Side-chain swaps in a nanobody directed at quinol monooxygenase YgiN

The target was the quinol monooxygenase YgiN from Flavobacteriaceae, possibly a single domain of the protein. Its site comprised two helical stretches and a neighbouring loop, with both charged and nonpolar side chains. All structures and effects described here were computed, and none was measured.

Target sequence: MALVEVRSNKRSEFLNIMQEVALKTKEDHYCEKFEIYQDVENENIFSFFGSWKNPNGFRMHLKSDQFTMVLIALKLLKKNPEIRYFKNQMTMGIHGLKELRNILQAH

Starting nanobody: EVQLVESGGGLVQAGGSLRLFCAASGFTISSYLVAWLRQAPGKRREWVALILSDGEAGYADSVKDRFTISRDNAKNTVSLQMNSLKPEDTAIYFCARMQGRPYSLWGQGTQVTVSS

Modelled complex:
């Protein structure tokens, strides 16, 4: 997951690169998800979410030409990106959150 | 009418050099992100290099340190200097303007053939 703020005069060029990156990354059979979101309150802020079937798939992505395009796009940012990597994370749906809330509310 | 035209291709011996040119007409090429791509026989088109409007450049691993993309805004062109050419560089080379999804404008391509 990455959170970025793009320089305002570079937003269009950034999106052009990242849209191509998204198309190429989704063609990767090991890529489960690659999504781009724009902040509703600041059009220059974007978040990127990617997930891969296994760690080798992610490492191959980091070596890929489309990741080289990502590195070039990062030069259009106002400041360094916030990048987070997650491995073996637990997933819970709304039912799991409600269950946890019930535990936290117990005396 | 907006157009991109590639030139400079040809036959060259392994270890040789070529310089490709991408000429724009009908628009100012310096306002856009420009990429070079190539397609070898029987293979998918692959990215080679790109150059941002501010001159920052990036390269595919297969060509890094051998190829250099550059821009000549006075001539409204982008060029690709190809050094230390290998037979696996044999392909049709295309330049493309990147604008939204997918690439918005392509040239017709120029053939590069590297003999061993």
């Amino acid at each position: 997951m990455a959170l970025v703020e793009v320089r305002s005069n570079k937003r269009s060029e950034f999106l052009n690169i990242m849209q191509e990156v998204a198309l190429k990354t989704k063609e990767d059979h090991y890529c489960e998800k690659f999504e781009i979101y724009q902040d509703v309150e600041n059009e220059n802020i974007f978040s990127f979410f990617g997930s891969w079937k296994n760690p080798n798939g992610f490492r191959m992505h980091l070596k890929s030409d489309q990741f080289t395009m990502v590195l070039i796009a990062l030069k259009l940012l106002k400041k360094n990106p916030e990048i987070r990597y997650f491995k073996n994370q637990m997933t819970m749906g709304i039912h799991g959150l409600k269950e946890l809330r019930n535990i936290l509310q117990a005396h | 009418e907006v157009q991109l035209v590639e030139s400079g291709g040809g036959l060259v011996q392994a270890g040789g050099s070529l310089r490709l040119f991408c000429a724009a007409s009908g628009f100012t090429i310096s306002s856009y992100l420009v990429a070079w791509l190539r397609q070898a026989p029987g293979k998918r088109r692959e990215w080679v290099a790109l150059i941002l409007s501010d001159g920052e450049a990036g390269y595919a691993d297969s060509v890094k340190d051998r190829f250099t993309i550059s821009r000549d805004n006075a001539k409204n062109t982008v060029s690709l200097q190809m050094n230390s050419l290998k037979p696996e560089d044999t392909a049709i080379y295309f330049c493309a303007r990147m604008q939204g999804r997918p690439y918005s404008l392509w040239g017709q391509g120029t053939q590069v053939t590297v003999s061993s």

Numbering ran sequentially along each chain and followed no antibody scheme. Every swap was made in the nanobody, and each candidate was compared with the template, the best design up to that point.

The first candidate changed CDR3 tyrosine 103 to aspartate, at a position with no steady target contact. The swap was predicted to destabilize the complex, and no reliable binding pose emerged. An added negative charge near target Glu20 may have been unfavorable.

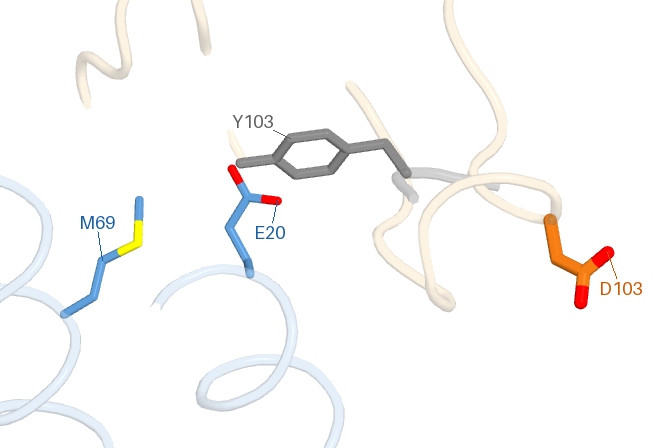
Tyrosine 103 to aspartate, overlaid on the template pose near target Glu20 and Met69, with the old side chain gray, the new one orange and target residues blue. Only one of the repeated predictions is pictured each time, with dashes for its possible hydrogen bonds; only those that persist from model to model count as bonds in the text.

Two CDR3 swaps followed, glutamine 99 to valine and glycine 100 to alanine. The glutamine had grazed target Asn16, to which the glycine made a backbone hydrogen bond. Together they were predicted to destabilize the complex. Both contacts persisted, and nanobody Ser53 gained a hydrogen bond to target Lys10, so the contacts did not explain the result.

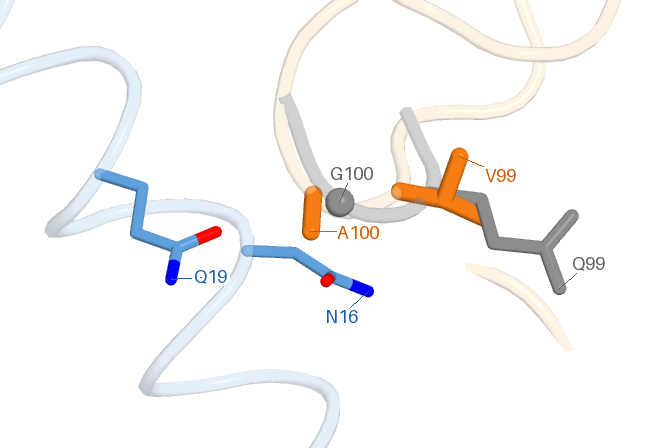
Glutamine 99 to valine and glycine 100 to alanine, with target Asn16 and Gln19.

In CDR2, changing leucine 52 to glycine removed a side chain that packed against target Glu13, Ile17, Ile72 and Leu76. A less stable complex was predicted. The nanobody could not be placed with confidence, probably because it had lost a nonpolar contact spanning both helical stretches.

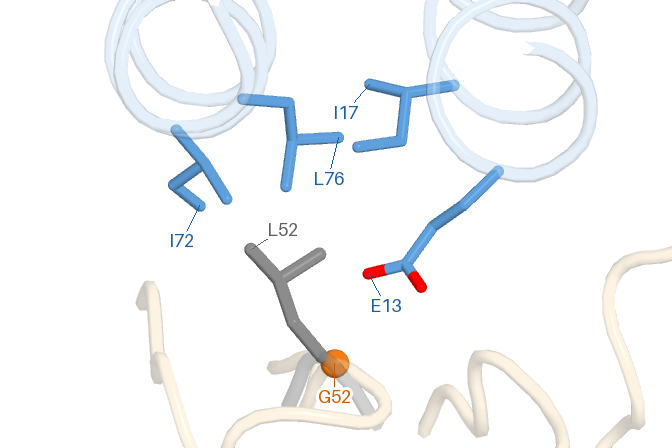
Leucine 52 to glycine, with target Glu13, Ile17, Ile72 and Leu76.

The next candidate combined glycine 58 to isoleucine in CDR2 with methionine 98 to glutamine in CDR3. The glycine had brushed target Ile72, while the methionine packed on target Glu20 and made a backbone hydrogen bond to Asn16. The pair was predicted to destabilize the complex greatly, and the pose became uncertain. Added bulk at 58 or added polarity at 98 could have been responsible.

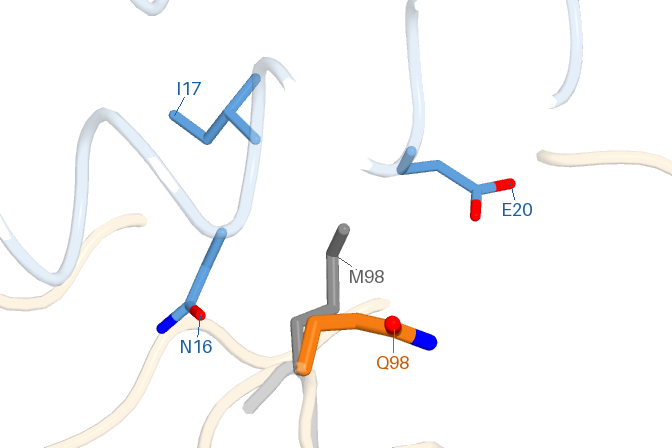
Methionine 98 to glutamine, overlaid on the template pose near target Asn16, Ile17 and Glu20.

Methionine 98 to threonine, made alone, altered the same contact with target Asn16 and Glu20. Predicted stability was essentially unchanged. The threonine packed on Asn16 without the backbone hydrogen bond. Nanobody Pro102 gained packing on target Gln19 and Glu20, while nanobody Arg101 left target Leu23, and the gains and losses may have cancelled. The starting design remained the template.

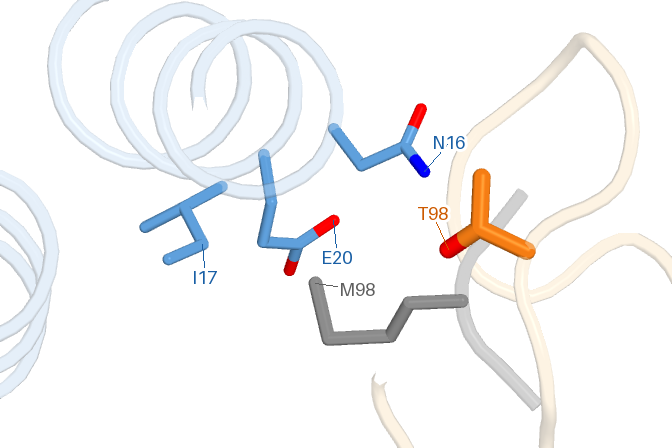
Methionine 98 to threonine, with target Asn16, Ile17 and Glu20.

Serine 53 to threonine modified a CDR2 residue that hydrogen-bonded to target Glu13 through both side chain and backbone. This swap was predicted to stabilize the complex, and the candidate became the template. Threonine kept those bonds, added one to target Lys10 and packed on Glu13. Its methyl group probably supplied packing while helping to orient the hydroxyl. Nearby, nanobody Leu50 replaced Leu52 against target Ile17.

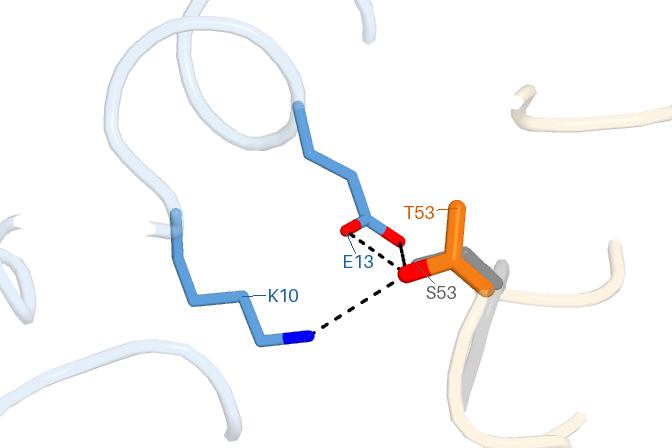
Serine 53 to threonine, with target Lys10 and Glu13.

Leucine 52 to isoleucine came next, where the leucine now touched target Glu13, Ile72 and Leu76. The prediction showed no appreciable change in stability, and the template was kept. Isoleucine retained Ile72 and Leu76, which suggested that either isomer could cover this nonpolar patch. Nanobody Asp54 gained salt bridges to target Arg7 and Lys10, while nanobody Glu56 lost its bridge to target Lys75.

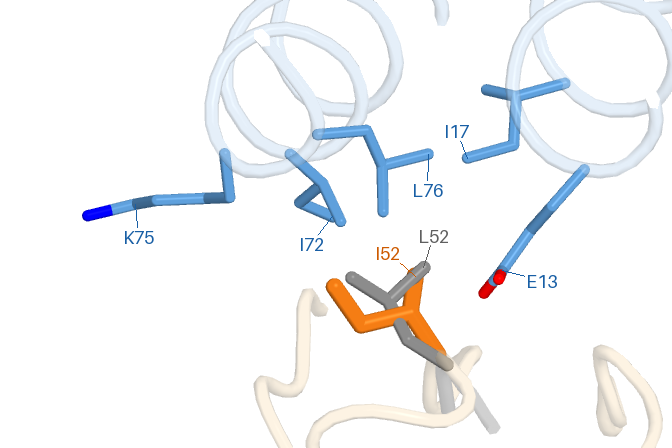
Leucine 52 to isoleucine, with target Glu13, Ile17, Ile72, Lys75 and Leu76.

Glycine 58 to methionine placed a long side chain where there had been only a glancing contact with target Ile72. The complex was predicted to be destabilized. The methionine packed on target Lys75, but the pose shifted. Despite some new contacts, nanobody Leu33 left target Glu13 and Ile17, and a salt bridge from nanobody Arg44 to target Glu27 broke. The original pose apparently had little room at position 58.

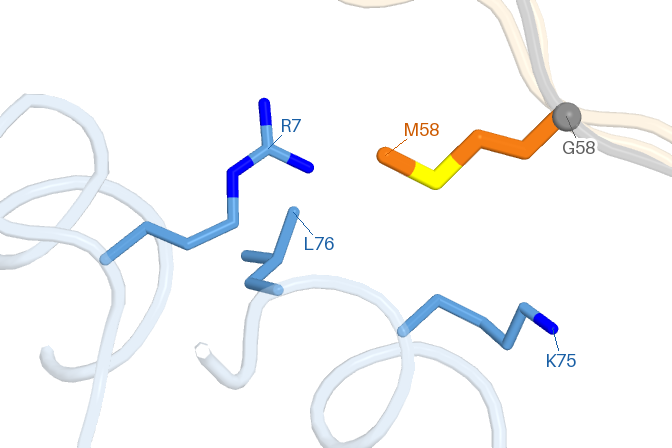
Glycine 58 to methionine, with the template overlaid on the new pose near target Arg7, Lys75 and Leu76.

Threonine 53 to aspartate was paired with tyrosine 103 to asparagine. The threonine had bonded to target Lys10 and Glu13, and in this template the tyrosine packed on and hydrogen-bonded to target Glu20. Strong destabilization of the complex was predicted, with no dependable pose. Repulsion between the aspartate and Glu13 was a plausible cause, as was loss of the aromatic ring, but the two were not separated.

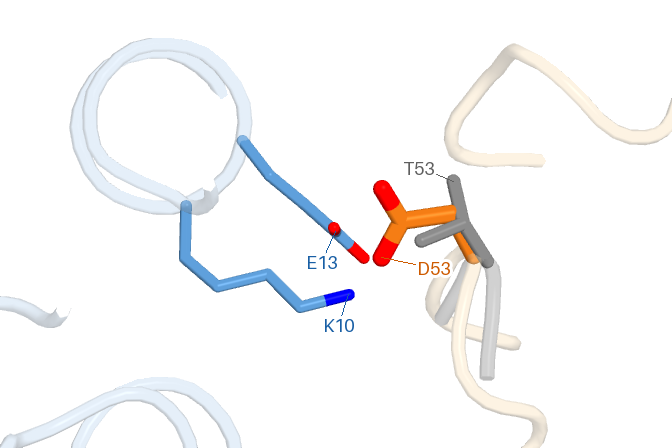
Threonine 53 to aspartate, overlaid on the template pose near target Lys10 and Glu13.

Aspartate 54 to isoleucine replaced a CDR2 residue that made only marginal contact with target Arg7. The swap was predicted to stabilize the complex and was carried forward in a new template. The isoleucine packed on target Lys75 and Leu76, although nanobody Leu50 lost contact with target Ile17. A little-used charge had seemingly been exchanged for useful packing on the leucine and the aliphatic part of the lysine.

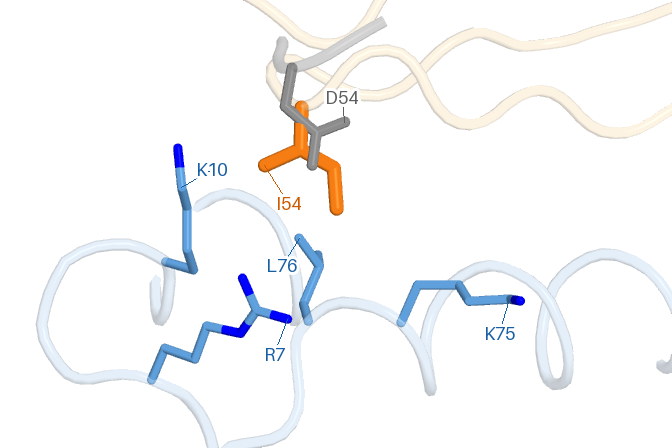
Aspartate 54 to isoleucine, with target Arg7, Lys10, Lys75 and Leu76.

Isoleucine 54 to leucine then changed the shape of the side chain resting on target Lys75 and Leu76. Modelling indicated that this destabilized the complex. The leucine packed on target Lys10 instead, which suggested that nonpolar character was insufficient and that branching near the backbone directed isoleucine toward the helix.

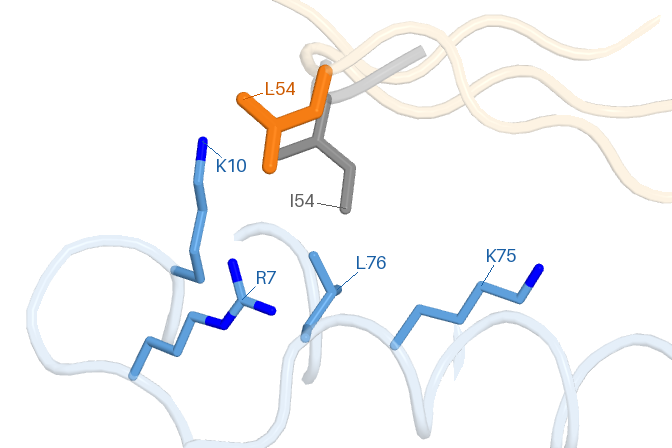
Isoleucine 54 to leucine, with target Arg7, Lys10, Lys75 and Leu76.

Another candidate joined leucine 33 to alanine in CDR1 with arginine 101 to glycine in CDR3. The leucine had packed on target Glu13 and Ile17, and the arginine had skimmed target Gln19, Glu20 and Leu23. The combination was predicted to stabilize the complex and became the template. Both smaller residues kept those contacts, and nanobody Leu50 and Met98 gained packing on target Ile17. Reduced bulk may have allowed a closer fit, though neither swap could be credited alone.

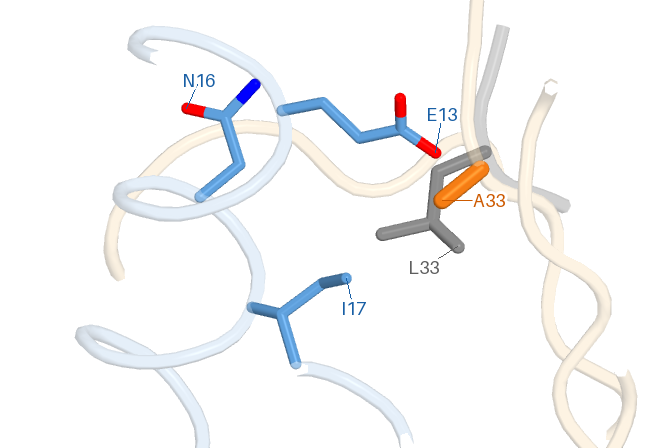
Leucine 33 to alanine, with target Glu13, Asn16 and Ile17.

Glycine 58 to tyrosine introduced an aromatic ring at the position that grazed target Ile72. The complex was predicted to be far less stable. No convincing pose was found, consistent with crowding at this position.

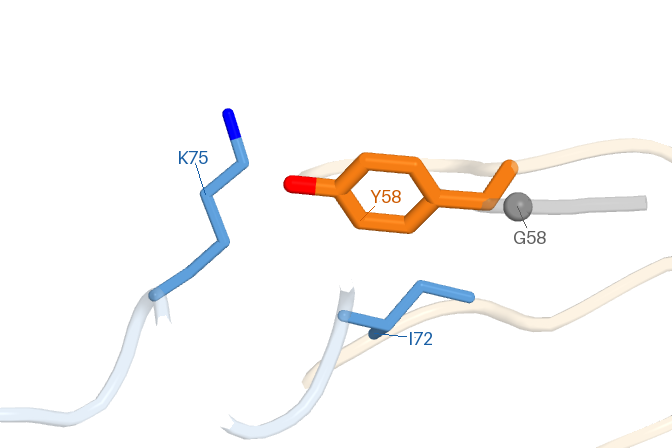
Glycine 58 to tyrosine, with target Ile72 and Lys75.

Serine 31 to aspartate altered a CDR1 residue with no lasting target contact. The swap was predicted to be neutral. The aspartate likewise made none, so its charge probably lay too far away to matter.

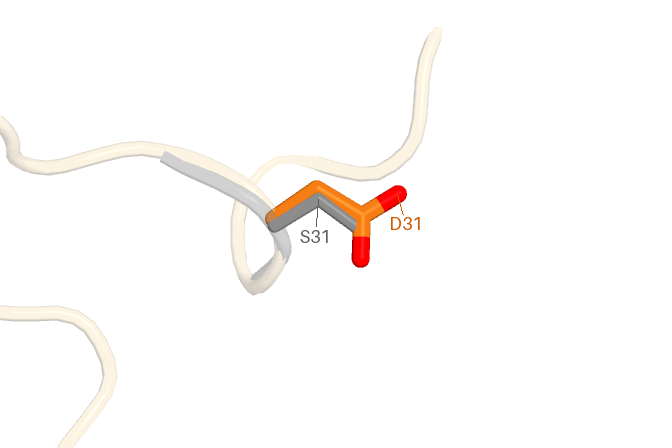
Serine 31 to aspartate, with no target residue close enough to draw.

Glutamate 56 to aspartate shortened a CDR2 side chain that packed on target Lys75 and formed a salt bridge with it. Computed stability stayed about the same. Both interactions survived, presumably because the flexible lysine could reach either acid.

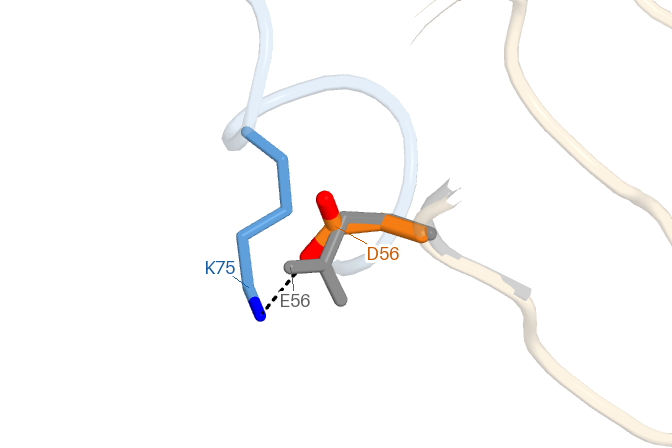
Glutamate 56 to aspartate, with target Lys75.

In CDR3, serine 104 to aspartate changed another residue without steady target contact. The complex was predicted to be neither stabilized nor destabilized. The aspartate stayed clear of the target, and a hydrogen bond gained between nanobody Tyr103 and target Glu20 brought no evident benefit.

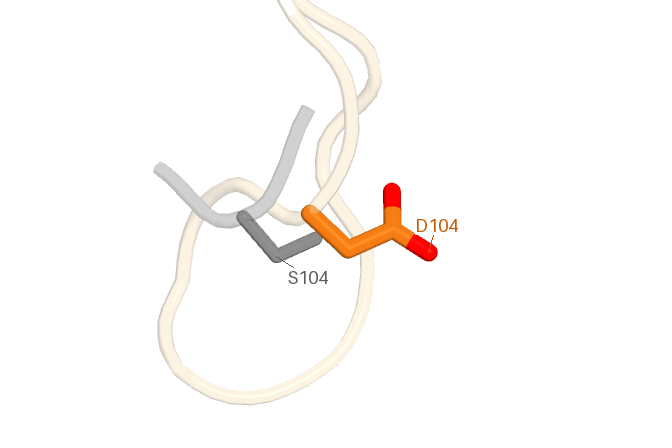
Serine 104 to aspartate, with no target residue close enough to draw.

Leucine 52 to isoleucine was next combined with glutamine 99 to asparagine. The leucine had packed on target Ile72 and Leu76, and the glutamine had lightly touched target Asn16. Little change in stability was predicted. Both conservative replacements preserved those contacts, and nanobody Gly101 added a backbone hydrogen bond to Asn16.

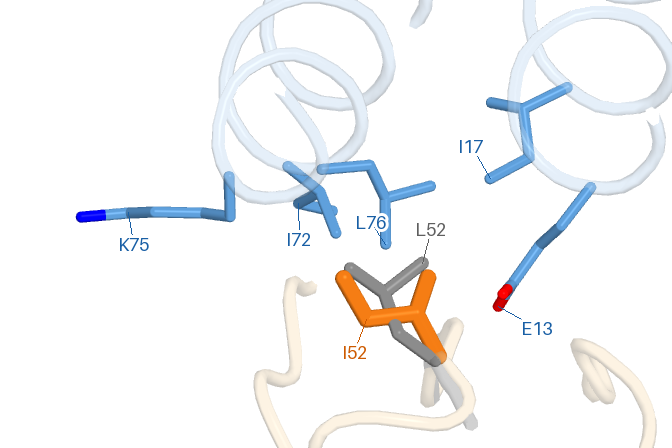
Leucine 52 to isoleucine, with target Glu13, Ile17, Ile72, Lys75 and Leu76.

Serine 30 to glycine, at a CDR1 position lacking steady contact, was also paired with leucine 52 to isoleucine, at the contact with target Ile72 and Leu76. This candidate roughly matched the template in predicted stability and did not replace it. The glycine stayed off the target, the isoleucine kept the packing, and nanobody Gly101 again bonded to target Asn16.

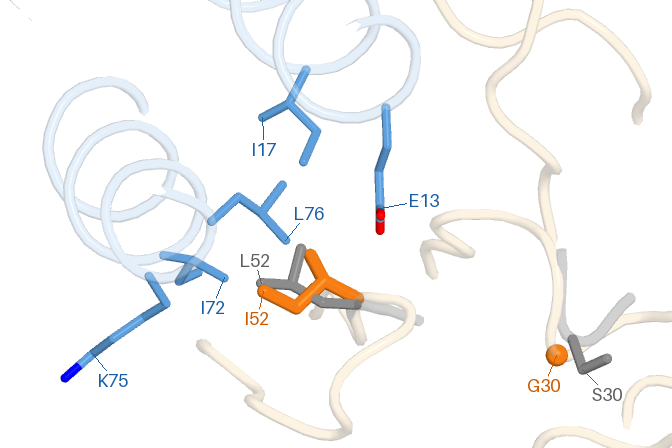
Serine 30 to glycine and leucine 52 to isoleucine, with target Glu13, Ile17, Ile72, Lys75 and Leu76.

Leucine 52 to glutamate and glycine 58 to arginine put charges where the leucine had covered target Ile72 and Leu76 and the glycine had brushed Ile72. The pair was predicted to destabilize the complex severely, leaving the pose unresolved. Burial of an acid on a nonpolar patch, crowding at 58, or both could have accounted for this.

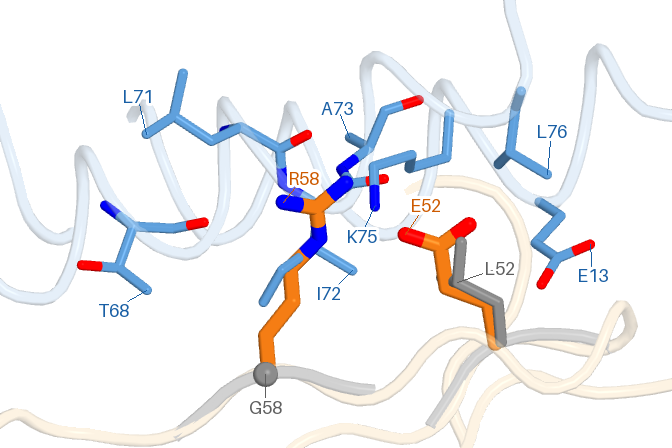
Leucine 52 to glutamate and glycine 58 to arginine, overlaid on the template pose near target Glu13, Thr68, Leu71, Ile72, Ala73, Lys75 and Leu76.

The best design overall carried leucine 33 to alanine, serine 53 to threonine, aspartate 54 to isoleucine and arginine 101 to glycine. Its interface was modelled with confidence, and its complex was predicted to be far more stable than the starting one.

Final nanobody: EVQLVESGGGLVQAGGSLRLFCAASGFTISSYAVAWLRQAPGKRREWVALILTIGEAGYADSVKDRFTISRDNAKNTVSLQMNSLKPEDTAIYFCARMQGGPYSLWGQGTQVTVSS

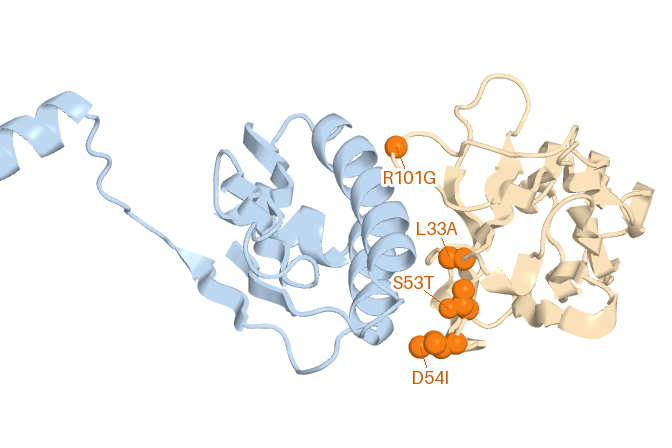
The whole final complex, with the target pale blue, the nanobody pale orange and side chains that differ from the start as orange spheres.

The predictions favored nonpolar coverage of target Ile17, Ile72 and Leu76, supplied by nanobody Leu50, leucine or isoleucine at 52, and isoleucine in preference to leucine at 54. Framework Trp47 extended this packing over target Asp65, Thr68, Met69 and Ile72. Polar partners completed the modelled interface: threonine at nanobody position 53 for target Lys10 and Glu13, either acid at 56 for target Lys75, framework Arg44 for target Glu27, and backbone hydrogen bonds from nanobody Asp61 and Met98 to target Asp65 and Asn16, respectively. Tyrosine at 103 packed on target Glu20, and small residues at nanobody positions 33 and 101 were favored as a pair.

The predictions argued against bulk at nanobody position 58, removal of the side chain at 52, and aspartate at 103. Acids at 52 and 53 were also suspect, although each appeared only alongside another swap. The changes tried at 30, 31 and 104, which lay off the interface, offered no predicted gain.